Interviewer: The binder covers a mostly helical patch, edged by loops, on a RidA family protein from Chloroflexota.

The target sequence is: MTGRIRVPAGGPWGDRIGYSRAVRVDDRVWVSGTTGTRPDGTVPEGTEAQTRLALGIIEQALREAGSSGDEAVRVRVFATDIDEWEAIGAILVEHFGRAKPAMTMVQVARLIDPEHRIEIEVDAVIGSAR

The starting minibinder is: MIDERLVARARGIADEIRERLGDGSFDFTIERLQDGSLEVFLDAPLSAVFFIKPDDERSPEEILAEVRERIEEYAEELAAR

Folding the sequences together gives this model.
Amino acid sequence: MTGRIRVPAGGPWGDRIGYSRAVRVDDRVWVSGTTGTRPDGTVPEGTEAQTRLALGIIEQALREAGSSGDEAVRVRVFATDIDEWEAIGAILVEHFGRAKPAMTMVQVARLIDPEHRIEIEVDAVIGSAR
Amino acid sequence: MIDERLVARARGIADEIRERLGDGSFDFTIERLQDGSLEVFLDAPLSAVFFIKPDDERSPEEILAEVRERIEEYAEELAAR
């Protein structure tokens, strides 16, 4: 291992399309786009519940890579209904209000599953929280 | 093996820690999912979640020790905010 660590996907997509939940190279961590989807494939109802679950999964992936949401430097949010941006933003502040990462939030026409309302990806730099 | 007894014990740990912090400090949902995994979802202004895989080979006591550790860490983060 020459400074590259994989956090496995844990769901059905890892081997099917060749992705990891997160990848770390040295002090940099990339967390894959994450929806609010449980290991059994179920999705909580509504954008706020999906956002909270997605961020919880992202925080766990960051932890497994040796990082945390406080070290986030880049967050991208892909929502199916951008009019919900204030509600989504309030939840993002709970996780990233200290880090204040560079951020994008946009509407997309759809995500892979019709029930998906949000997908979030995060980049972090270990040691960046001061 | 994640069975209903383990789930009930995990809920008991969350109740214990919540009672220590004060009722209303956080909410939780701890359930066995259809694939047999354990979901531990903790919710206040800050959300946290983790899962124990259905094929986890650890003893119930080892699994519950992780559950306690993770909920204690969450409780510490809440207190720090």

What does that surface offer?

Designer: The target's Leu53, Gly56 and Ile57 form a nonpolar spot, with Arg38, Arg52, Glu59 and Arg63 around it. Every structure and binding outcome here is a computer prediction, not a measurement.

Interviewer: In the binder, take L33I, E39L, P45K and R81E. Leu33 rests on the target's Arg38–Asp40 loop, Glu39 pairs with Arg38, Pro45 meets Arg52 and Glu94, and Arg81 hydrogen-bonds to Glu94's backbone.

Designer: Predicted binding is sharply reduced, with no reliable placement. Losing the salt bridge may contribute.

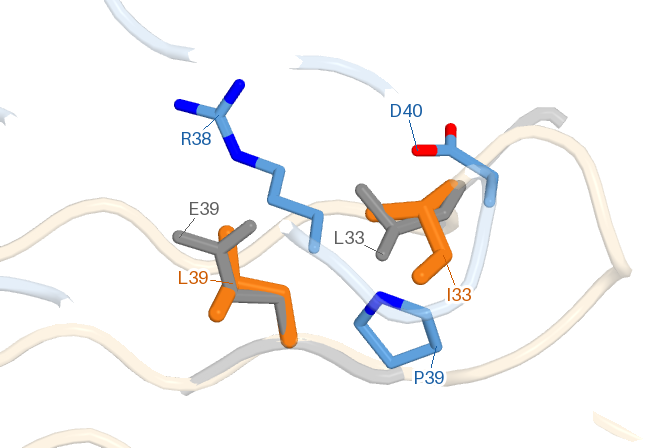
L33I and E39L, overlaid on the starting pose beside target Arg38, Pro39 and Asp40, with old side chains gray, new ones orange and target residues blue. Dashes in these pictures mark polar contacts in a single prediction; only those that persist from model to model count as bonds in the text.

Interviewer: What about F28H, D43G and S47V? Phe28 has no steady partner, Asp43 forms a salt bridge with target Arg52, and Ser47 hydrogen-bonds to it.

Designer: This mutant ranks lower, and its position is uncertain. Neither glycine nor valine can supply those side-chain bonds.

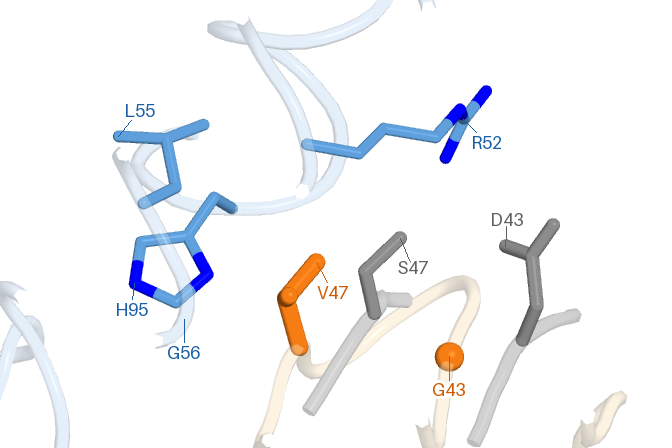
S47V and D43G near target Arg52 and His95.

Interviewer: And F41N, P45E and F51W? Phe41 lies against target Arg52 and Leu53, Pro45 against Glu94, and Phe51 against Pro39.

Designer: Predicted affinity is lower, without a dependable pose. Asparagine probably covers Leu53 poorly, though any of these mutations could be responsible.

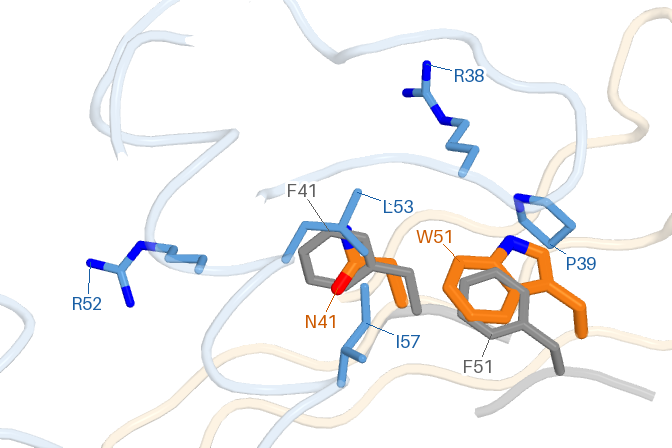
F51W and F41N near target Pro39, Arg52 and Leu53.

Interviewer: Consider D35E, E39P, F50T and R70K. Asp35 touches target Asp40, Glu39 pairs with Arg38, Phe50 grazes Gln60, and Arg70 hydrogen-bonds to Gln60 beside Arg63.

Designer: They are predicted to impair binding severely, and no clear complex emerges. Proline removes a charge and may disrupt the binder's second strand.

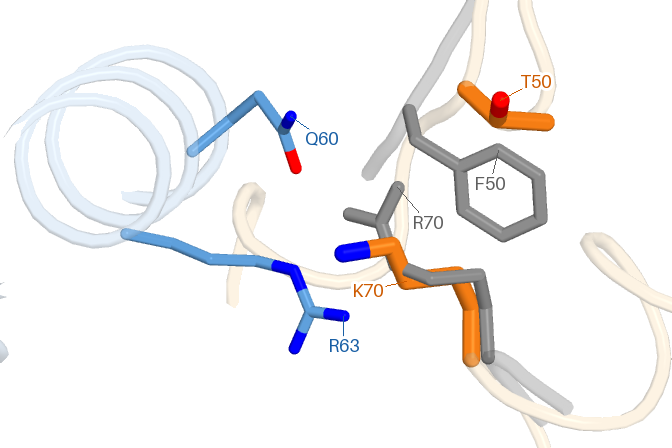
R70K and F50T, overlaid on the starting pose near target Gln60 and Arg63.

Interviewer: How about L33A, F50I and E73N? Leu33 covers the target's Arg38 loop, Phe50 skims Gln60, and helical Glu73 pairs with Arg63.

Designer: By the model, this mutant is far less likely to bind. Its pose is unresolved, but reduced packing and a missing salt bridge are plausible causes.

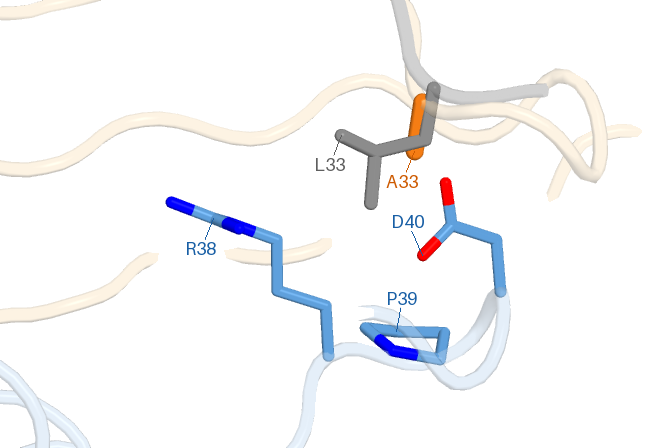
L33A, overlaid on the starting pose beside target Arg38, Pro39 and Asp40.

Interviewer: Suppose L33I, at that same loop, comes with F41S and P45L, whose original residues both contact target Arg52?

Designer: Predicted affinity is much lower, with no trustworthy arrangement. Serine presumably cannot replace the ring's nonpolar surface.

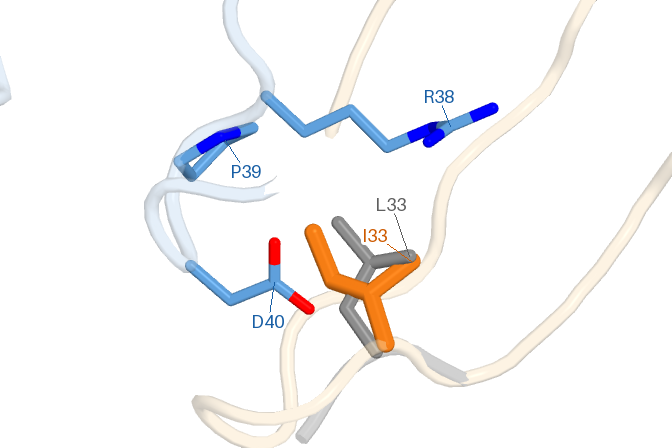
L33I, overlaid on the starting pose beside target Arg38, Pro39 and Asp40.

Interviewer: Take E39K, F41Y, R70K and E77S. Glu39 and Glu77 pair with target Arg38 and Arg98, Phe41 covers Arg52 and Leu53, and Arg70 bonds to Gln60.

Designer: It ranks far lower and finds no convincing position. Lys39 could turn attraction to Arg38 into repulsion.

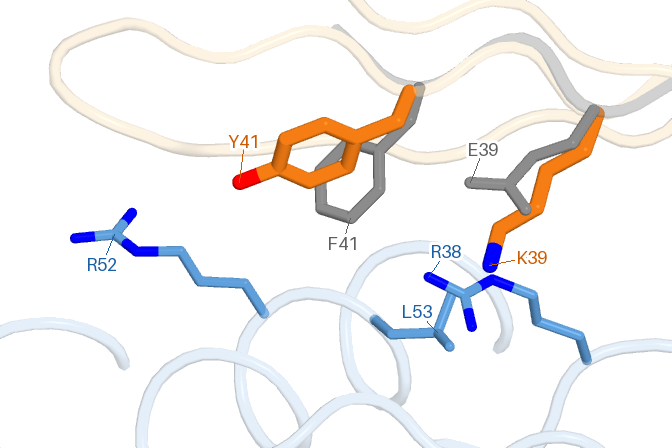
F41Y and E39K, overlaid on the starting pose near target Arg38, Arg52 and Leu53.

Interviewer: What of L33M and V49I? Leu33 meets the target's Arg38 loop, while Val49, on the third strand, sits over Leu53, Gly56 and Ile57.

Designer: Predicted binding is reduced and the placement is doubtful, so the starting design remains the current lead. The fit over Gly56 may leave little room for extra bulk.

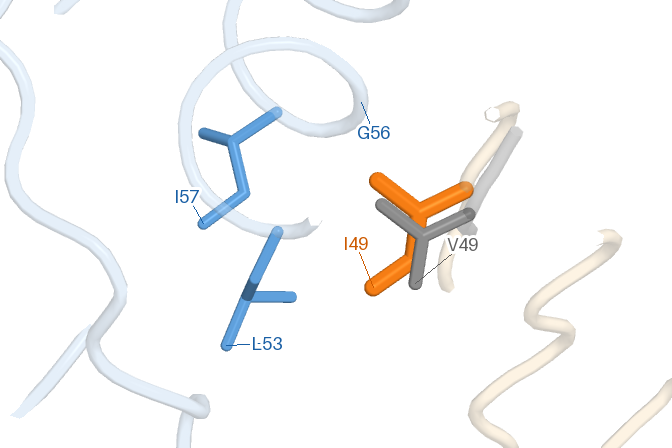
V49I near target Leu53, Gly56 and Ile57.

Interviewer: And L46R with E77Q? Leu46, in a loop, touches target His95. Glu77 pairs with Arg98 but lies near the negative Asp70.

Designer: The pair is predicted to improve binding and becomes the current lead. Arg46 keeps the His95 contact and forms salt bridges with target Glu59 and Asp70, while Gln77 has no steady partner. Both mutations plausibly suit that acidic patch.

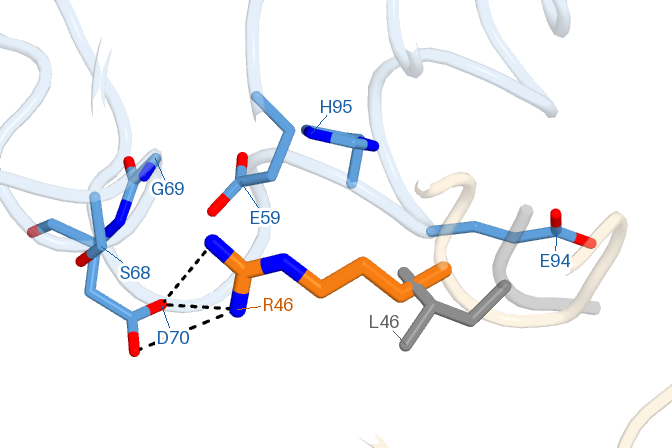
L46R near target Glu59, Asp70 and His95.

Interviewer: What about A44R, R46I and S47N? Ala44 grazes target Arg52, Arg46 holds those salt bridges, and Ser47 contacts Leu55 and bonds to Arg52's backbone.

Designer: Predicted affinity is higher, so all three carry forward. Asn47 hydrogen-bonds to target Arg52 and His95, Ile46 rests on Glu59, and Arg44 lies along Arg52 despite their like charges. The binder's Gln77 now bonds to Glu59 and its Arg81 pairs with Asp70, perhaps compensating for the lost bridges.

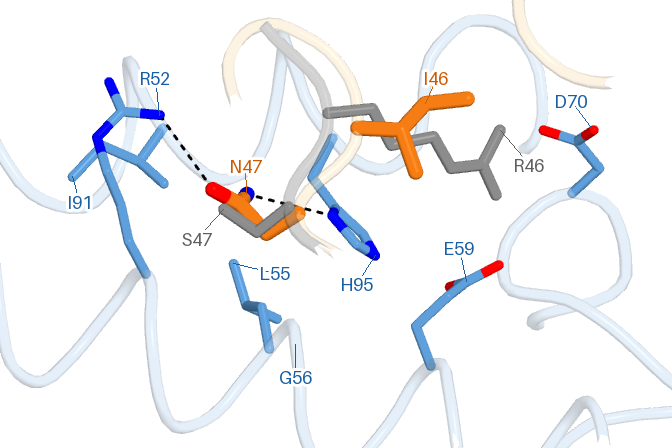
S47N and R46I near target Arg52, Glu59 and His95.

Interviewer: Consider Q34I, N47L, V49L and R70P. Gln34 brushes target Asp40, Asn47 bonds to Arg52 and His95, Val49 covers Gly56, and Arg70 bonds to Gln60.

Designer: The mutant ranks far below the current lead, with no credible pose. Leucine cannot make asparagine's side-chain bonds, and proline may distort the binder's helix.

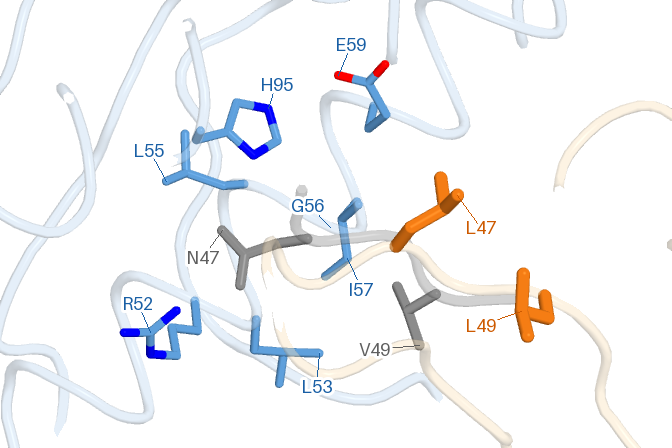
N47L and V49L, overlaid on the earlier pose near target Arg52, Gly56 and His95.

Interviewer: How about F51Y, R70H and E73H? Phe51 touches target Pro39, Arg70 bonds to Gln60, and Glu73 pairs with Arg63.

Designer: Predicted binding is reduced. Tyr51 still meets Pro39, His73 leans on Arg63, and His70 makes only glancing contact. The binder's Glu69 takes over the Arg63 bridge and Val49 gains a backbone bond to Gly56. However, bonds from Gln77 to target Glu59 and from Arg81 to the His95 backbone disappear, possibly outweighing those gains.

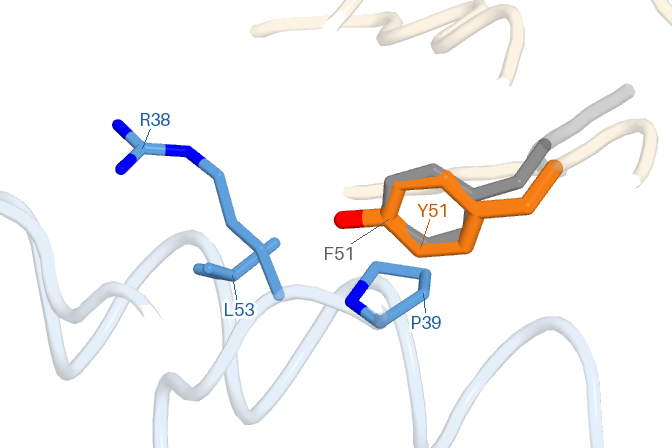
F51Y near target Arg38, Pro39 and Leu53.

Interviewer: And F41Y with N47T? Phe41 covers target Arg52 and Leu53, and Asn47 links Arg52 with His95.

Designer: Predicted affinity is far lower. The binder shifts, and Tyr41 loses Leu53 and scarcely reaches Arg52. Thr47 keeps the Arg52 bond and a backbone bond to His95, but loses Leu55 and the side-chain bond to His95. Both positions may need an exact fit.

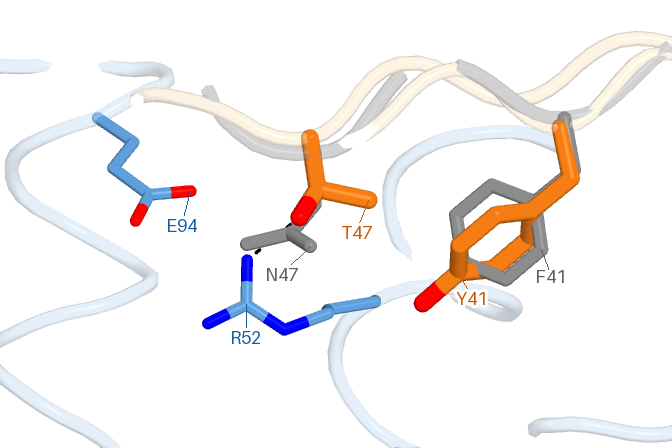
N47T and F41Y near target Arg52 and Glu94, with the earlier binder overlaid on the mutant's pose.

Interviewer: Suppose D43I joins F51Y, R70H and E73H? Asp43 now only brushes target Arg52, and the others contact Pro39, Gln60 and Arg63 as before.

Designer: This mutant ranks higher and becomes the current lead. The trio alone ranks lower, so D43I makes the difference in this setting. The trio's new contacts recur, and Arg81 keeps its bond to target His95. Yet Ile43 hardly touches Arg52, so its contacts don't explain the gain. Isoleucine's preference for strands might steady the binder.

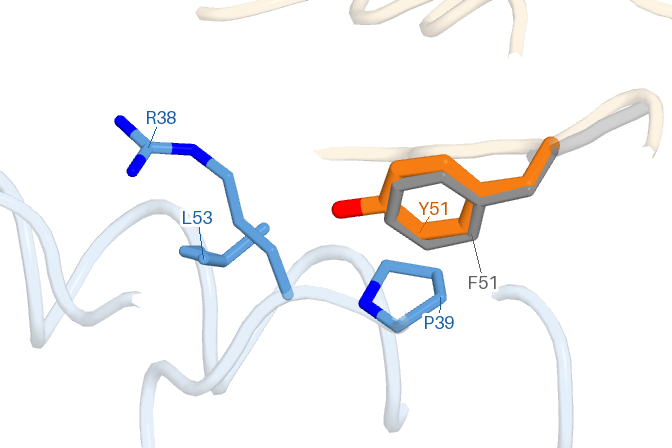
F51Y near target Arg38, Pro39 and Leu53.

Interviewer: What of Q34E, R44N and V49Q? Gln34 skims target Asp40, Arg44 lies along Arg52, and Val49 covers the nonpolar spot.

Designer: They are predicted to impair binding greatly, leaving the pose undefined. Glutamine is probably too long and polar for that spot.

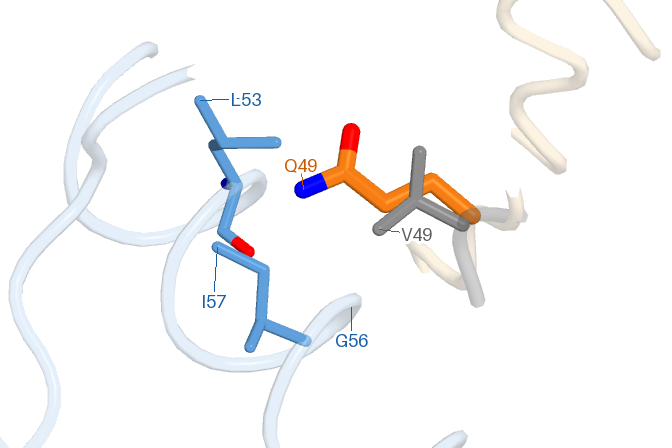
V49Q, overlaid on the earlier pose near target Leu53, Gly56 and Ile57.

Interviewer: And L33S, D35K and A48T? Leu33 touches target Arg38, Asp35 sits against the like-charged Asp40, and Ala48 meets Glu59.

Designer: The model finds binding much less likely and offers no reliable placement. Lysine should suit Asp40, so lost packing at 33 or crowding at 48 may dominate.

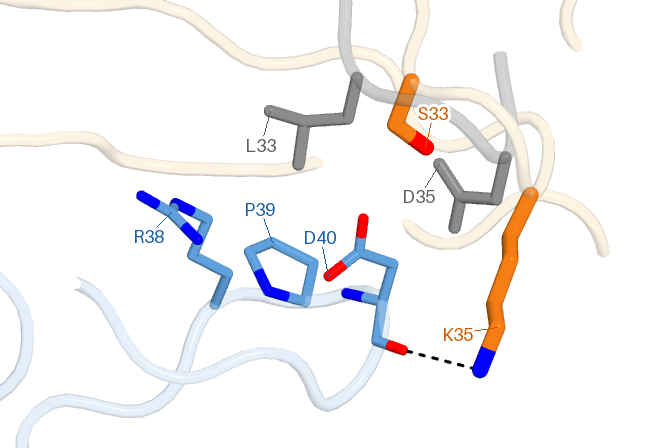
D35K and L33S near target Arg38, Pro39 and Asp40.

Interviewer: Which design comes out best overall?

Designer: The one carrying D43I, A44R, L46I, S47N, F51Y, R70H, E73H and E77Q. It ranks far above the start, with a confidently predicted interface.

Its sequence is: MIDERLVARARGIADEIRERLGDGSFDFTIERLQDGSLEVFLIRPINAVFYIKPDDERSPEEILAEVREHIEHYAEQLAAR

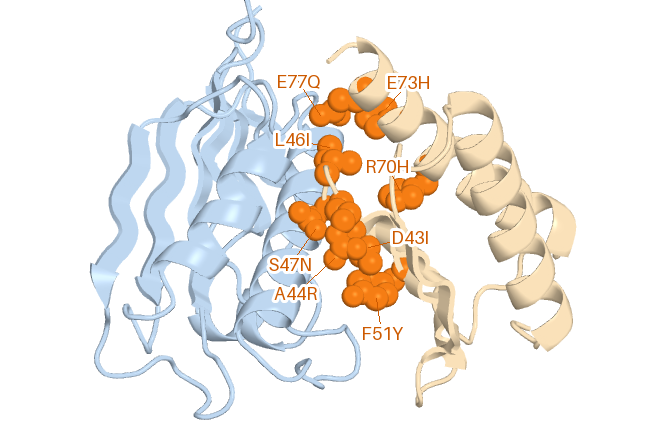
The final complex, with the target pale blue, the binder pale orange and changed side chains as orange spheres.

Interviewer: So what does this target want?

Designer: The predictions favor compact, nonpolar Val49 over the target's Leu53, Gly56 and Ile57, Phe41 against Arg52 and Leu53, and polar Asn47 linking Arg52 to His95. At the rim, they favor Leu33 and an aromatic residue at 51 against the target's Arg38–Pro39 loop. They also favor complementary charges, with binder Glu39, Glu69 and Arg81 facing target Arg38, Arg63 and Asp70. Isoleucine is preferred to aspartate at 43, at least alongside Tyr51, His70 and His73.

They disfavor mutants that enlarge Val49, replace Leu33 or Phe41, remove Glu39's charge, or put proline in a strand or helix. Those mutations always come with others, so each warning is tentative.